# A minibinder against the homeodomain of ROC8

A tryptophan, set beside a phenylalanine in the homeodomain's recognition helix, marks this site on ROC8, a homeobox-leucine zipper protein from Pentapetalae. The starting design was a 74-residue helical minibinder. None of these binders was made or assayed, so every structure and binding effect is a prediction.

Target: MDSSYGGNGSGEEETSNSQKGKKQYHRHSTQQIQQLEAFYKECPHPDKNQRQQLSRELGLDQKQIKFWFQNKRTQIKAQNERADNNALRAENERIHCENLAMQEALKKHHLSFL

Starting binder: SISILQARELFAEQTGSEEDLNFYFEIFLMVLQEALGGDDDDLDFYADDLISFDRYRELLRRHRPAAAYYLAQQ

The two are predicted to dock like this:
Amino acid sequence: MDSSYGGNGSGEEETSNSQKGKKQYHRHSTQQIQQLEAFYKECPHPDKNQRQQLSRELGLDQKQIKFWFQNKRTQIKAQNERADNNALRAENERIHCENLAMQEALKKHHLSFL
Amino acid sequence: SISILQARELFAEQTGSEEDLNFYFEIFLMVLQEALGGDDDDLDFYADDLISFDRYRELLRRHRPAAAYYLAQQ
Repeated sequence: MDSSYGGNGSGEEETSNSQKGKKQYHRHSTQQIQQLEAFYKECPHPDKNQRQQLSRELGLDQKQIKFWFQNKRTQIKAQNERADNNALRAENERIHCENLAMQEALKKHHLSFL
Repeated sequence: SISILQARELFAEQTGSEEDLNFYFEIFLMVLQEALGGDDDDLDFYADDLISFDRYRELLRRHRPAAAYYLAQQ
């Protein structure tokens, strides 16, 4: 069942499964995603009442909303770890370059003593 | 063992877009929760939570029609 629960008049219906309330896993619409992401920015861990409110507003099952937030938190964690790893790699490269420059300076200093 | 984050990265290797990844991994999380705790709203997965590799493979094998079928259509 897609987001047109409220008599939007879309007319697009699933097979007899939709009439019997059978689940089909449908992608969330762009507007549904935008609203979920806006809510996530303010509240990454919605409680049961907040998930019920989102379910009514978006026409999504409460379980789908719960799993969407779990998945989103995992995505954000992956992004944060990737950003942290990139920053560490950049710092390591800078330190490595500094070490190489120091080693070259020491080589030149050593040769000038000889 | 495999973490939730690592499992998501494996799904990412099989999907061509972030949109597909998000769709299929959402289904995987639902299947995982049903296998571990049913409809318990208190069961929440964190990125660093671990599942055994045998359980991960078992979930994919037993419940893959929803997730693997959609991945195979790519």

Each mutant was built on the template, meaning the best design so far, and compared with it. All substitutions were in the binder.

## Helix 2 and the acidic loop

The first mutant, F25->Y/D48->R, was predicted to bind far more weakly than the template. Binder F25 had rested on target N71, while D48 paired with target K77 near the like-charged E81. Arginine may have traded one repulsion for another, but no reliable pose emerged to show it.

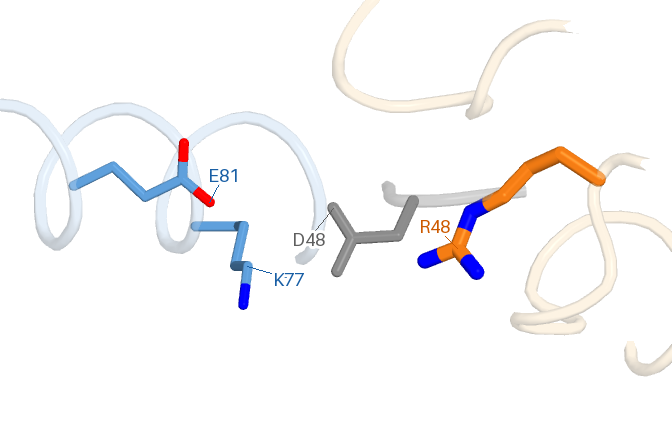
D48->R near target K77 and E81, with the old side chain gray, the new one orange and target residues blue. In every panel, a dashed line is a polar contact in that particular model; some don't hold up in repeat predictions, and the text doesn't count them.

F25->L/F45->Q, within the binding region, strongly disfavored predicted binding. The two binder rings had covered target N71 and Q70, respectively. The mutant could not be placed with confidence, perhaps because it offered less nonpolar surface.

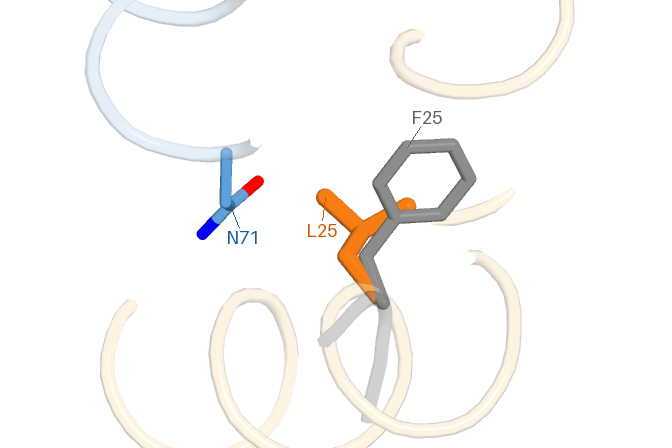
F25->L beside target N71.

## Along the recognition helix

Basically, L5->F/D44->E pushed modelled binding downward. On binder helix 1, leucine had touched target T74 and A78, whereas phenylalanine lay against K77, A78 and E81. Binder E44 kept the salt bridge to target R73 and added one to R51, but lost the hydrogen bond to Q70. Binder A47 also left target T74.

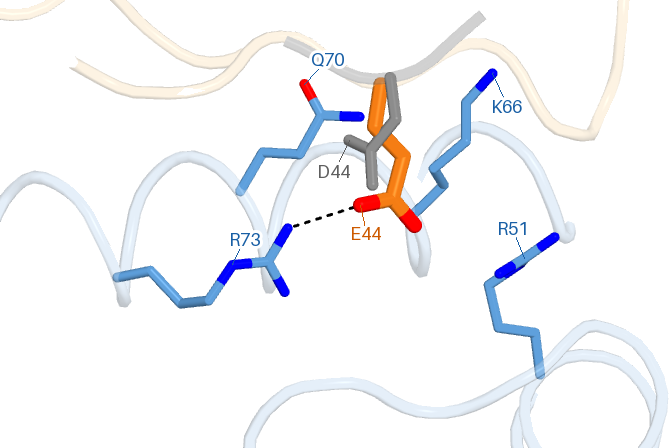
D44->E among target R51, K66, Q70 and R73.

Once R8->V/E26->Y was made, the expected grip was much looser. Binder R8 had hydrogen-bonded to target N71 and lain along T74 and Q75. Binder E26 had hydrogen-bonded to target H28 while resting against F67 and W68, the tryptophan. No trustworthy pose remained, and either substitution could have been responsible.

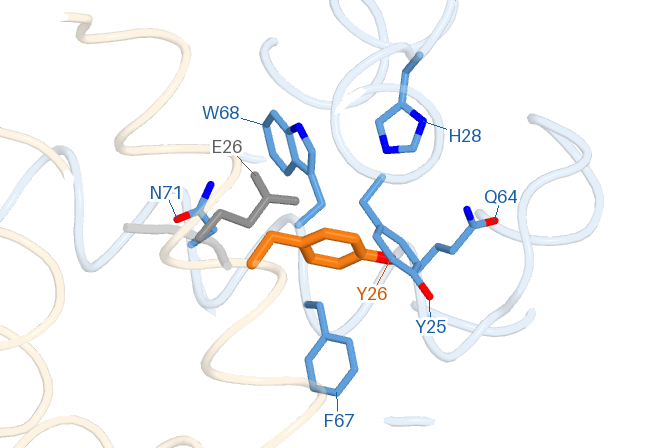
E26->Y near target H28, F67 and W68.

When D44->E/A47->Q was introduced, predicted binding weakened. Binder E44 again held target R73 without the hydrogen bond to Q70. Binder A47 had fitted against target T74 and K77, but glutamine only grazed K77. This stretch of loop may suit short side chains.

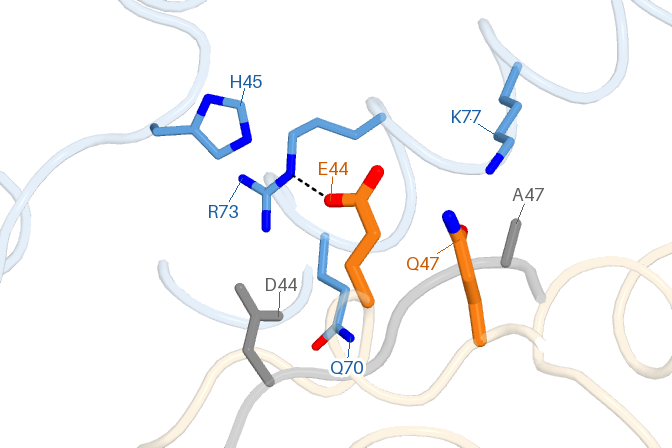
D44->E/A47->Q with target H45, Q70, R73 and K77.

F25->M/E26->A seemed highly unfavorable to computed binding. It removed the ring on target N71 and the carboxylate bonded to target H28, leaving no dependable pose. Alanine cannot supply that bond, though its share of the damage was not isolated.

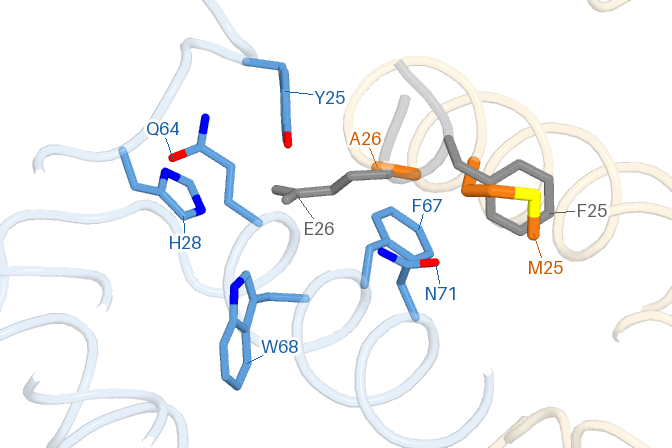
F25->M/E26->A facing target H28, F67, W68 and N71.

The E26->D/A47->P mutant was predicted to bind more weakly. Proline kept alanine's contacts with target T74 and K77. Aspartate, one carbon shorter than glutamate, exchanged target H28, F67 and W68 for Y25 and N71, making lost reach the likelier cause.

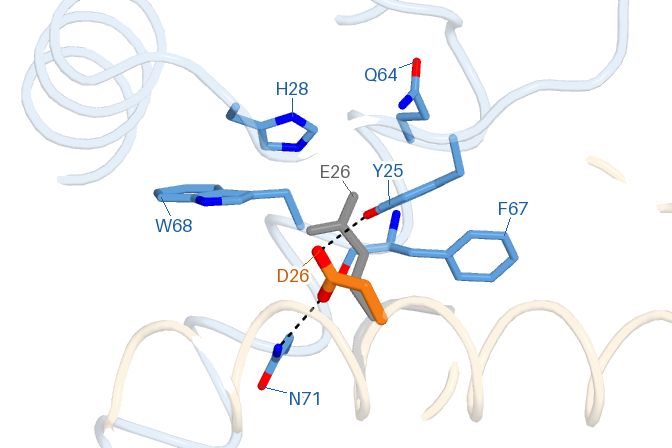
E26->D with target Y25, H28, F67, W68 and N71.

## Helix 1 and the start of helix 2

E19->V/Y24->F, at the edge of the binding region, strongly disfavored modelled binding. Both original binder residues only brushed target R27, and the mutant had no convincing pose. Such faint contacts did not explain the loss.

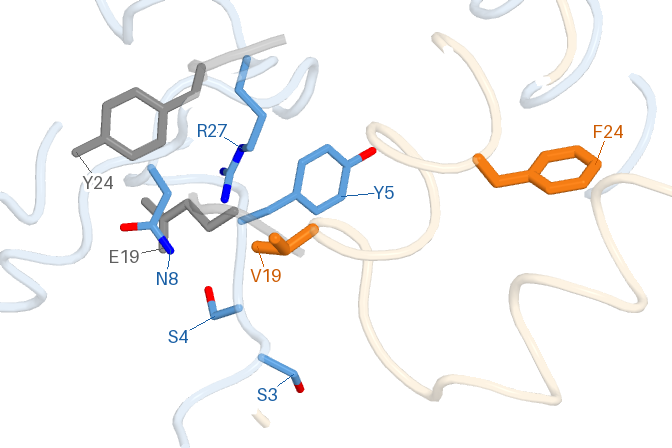
E19->V/Y24->F near target S3, S4, Y5, N8 and R27.

E18->T/D40->W pushed predicted binding sharply downward. Binder E18 had hydrogen-bonded to target Q75, and binder D40 had shared a backbone hydrogen bond with target K66. Threonine may have been too short, or tryptophan may have disturbed the loop, but the pose was too uncertain to tell.

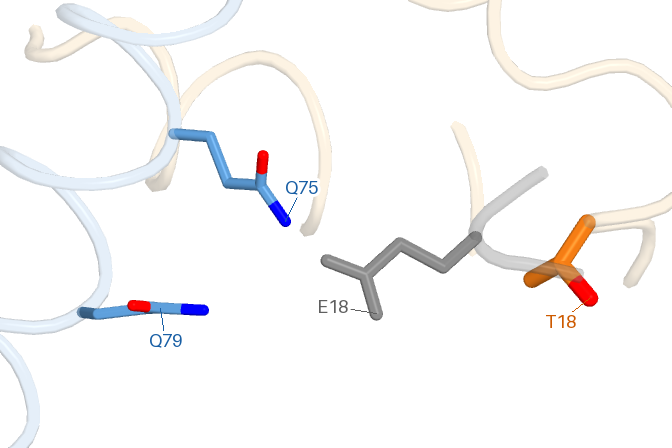
E18->T beside target Q75 and Q79.

With L5->N/E18->Q in place, the binder was expected to hold more loosely. Asparagine left target T74 and A78 for K77, and glutamine scarcely reached target Q75. The binder's loop gained a backbone bond to target Q70 but lost packing on Q70 and T74 and its salt bridge to K77.

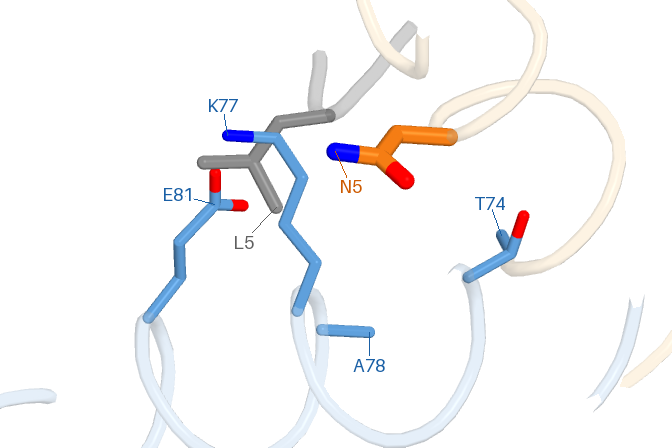
L5->N with target T74, K77, A78 and E81.

When E13->A/E26->D was introduced, computed binding weakened. Binder position 13 had no lasting target contact before or after. Aspartate again bonded to target N71 and gave up H28, F67 and W68, supporting the inference that length mattered.

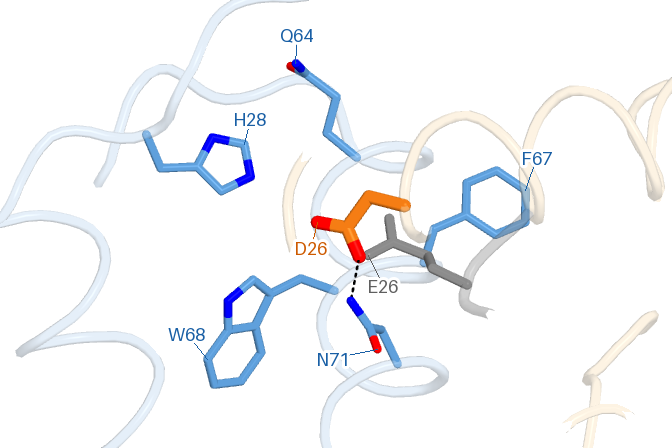
E26->D near target H28, F67, W68 and N71.

## The rim and the aromatic patch

E19->D/F45->I appeared favorable to predicted binding, and this mutant became the template. Isoleucine sat against target Q70 as phenylalanine had, and binder D19 still only skimmed target R27. Elsewhere, binder E9 gained a salt bridge to target R82, while binder D44 lost its packing on Q70. These shifts did not single out either substitution.

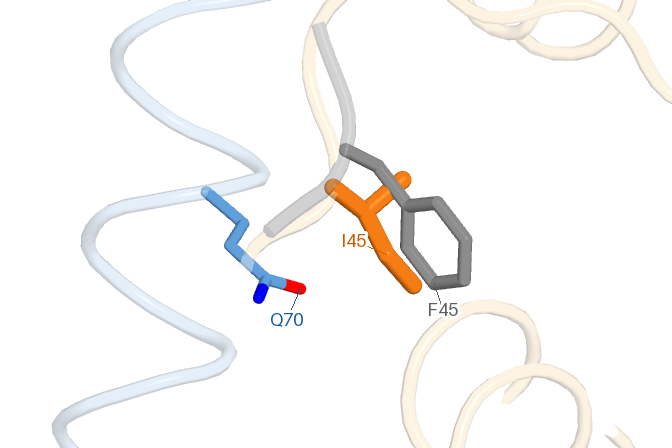
F45->I against target Q70.

The E26->R/D48->N mutant was predicted to bind far more weakly than this new template. There, binder E26 hydrogen-bonded to both target Y25 and H28, and binder D48 paired with target K77. Reversing one charge and removing another probably suited this basic surface poorly, although no credible pose was found.

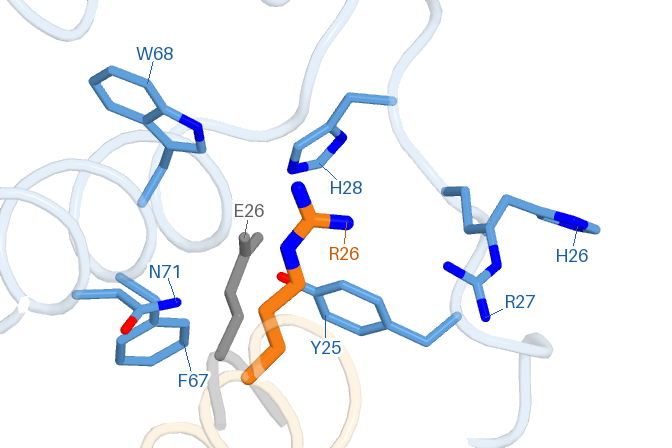
E26->R among target Y25, H28, F67 and W68.

L5->N/L43->E, within the binding region, heavily disfavored modelled binding. Asparagine lost leucine's packing on target A78, and binder position 43 lost its backbone bond with target K66. The pose shifted and the bridge to target R82 broke, suggesting that one or both leucines had helped seat the binder.

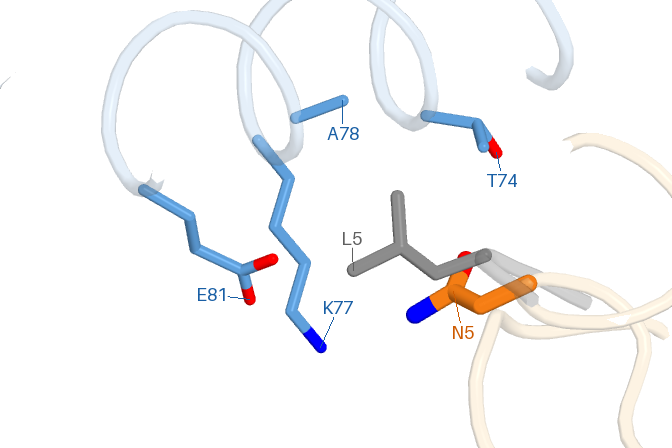
L5->N near target T74, K77, A78 and E81.

In essence, R8->E/M30->I drove expected binding steeply down. Binder R8 had engaged target N71, T74 and Q75, while binder M30 spanned target Y25 and F67. A branched isoleucine might fit those rings less well than flexible methionine, but there was no reliable pose, and the charge reversal was equally suspect.

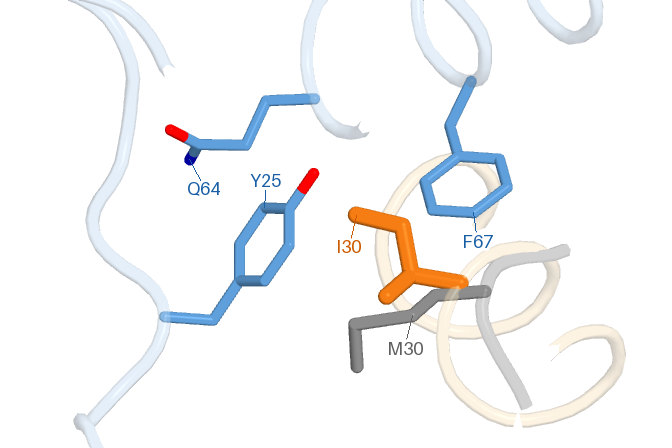
M30->I beside target Y25, Q64 and F67.

## Helix 3 and the target's N-terminal arm

Once L60->I/L71->E was made, the predicted grip tightened, and both substitutions joined the template. Neither position, on binder helix 3, steadily touched the target before or after, so the effect was presumably indirect. Binder D19 gained a salt bridge to target R27. At target N71, binder E26 gained packing and binder N22 swapped a backbone hydrogen bond for a side-chain one. Contacts with target R82 and H26 were lost.

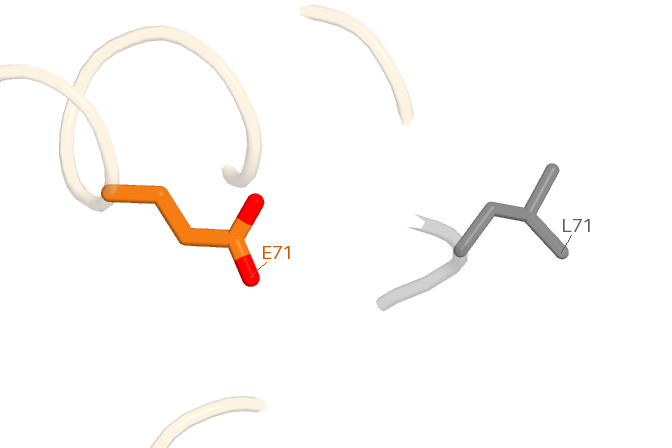
L71->E, with no target residue close enough to draw.

When G16->P/E26->Q was introduced, modelled binding weakened. Binder position 16 made no steady target contact either way. Glutamine stayed against target F67 and W68 but bonded to the Q64 backbone instead of Y25 and H28, hinting that glutamate's length alone was insufficient. Contacts with target K63 and Q24 also disappeared while the R82 bridge returned, and proline may have contributed.

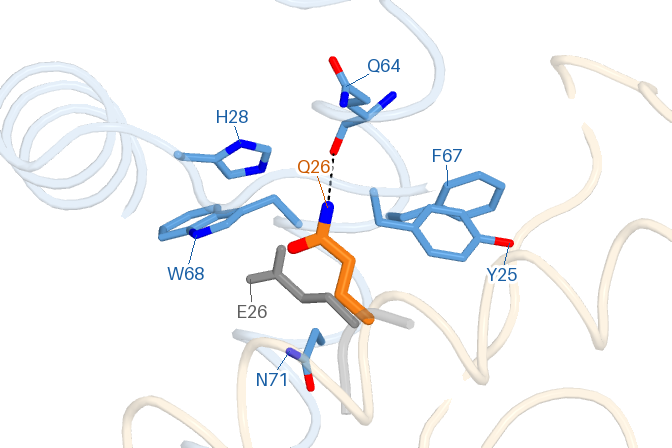
E26->Q with target Y25, H28, Q64, F67 and W68.

## The whole interface

The best design carried E19->D/F45->I/L60->I/L71->E and was predicted to bind far better than the start, with a confidently modelled interface.

Final binder: SISILQARELFAEQTGSEDDLNFYFEIFLMVLQEALGGDDDDLDIYADDLISFDRYRELIRRHRPAAAYYEAQQ

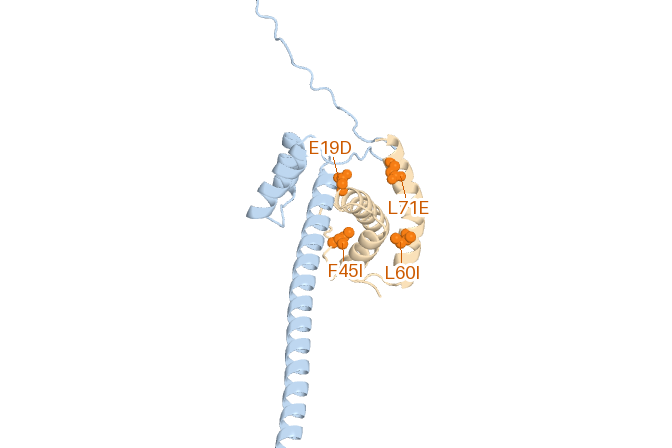
The final complex, with the target pale blue, the binder pale orange and side chains changed from the start as orange spheres.

The predictions favored glutamate at binder position 26, long enough to lie against target F67 and W68 while hydrogen-bonding to Y25 and H28. Around it, the binder's nonpolar F23, F25, I27, L29 and M30 covered target Y25, F67 and N71. Helix 1 contributed a leucine at 5 against target A78 and an arginine at 8 bonded to target N71, while binder E18 bonded to target Q75.

They also favored acids facing the target's basic residues: binder D19 and D20 at R27, D39 at K63, D41 at K48, D44 at R73 and D48 at K77. The preferred loop kept its backbone bonds with target K66, along with leucine at binder position 43, isoleucine at 45 and alanine at 47.

The predictions argued against replacing binder E26, F25, R8 or L5, lengthening D44, or removing the charge at E18 or D48. Because every mutant carried two substitutions, each of these single-position preferences remains an inference.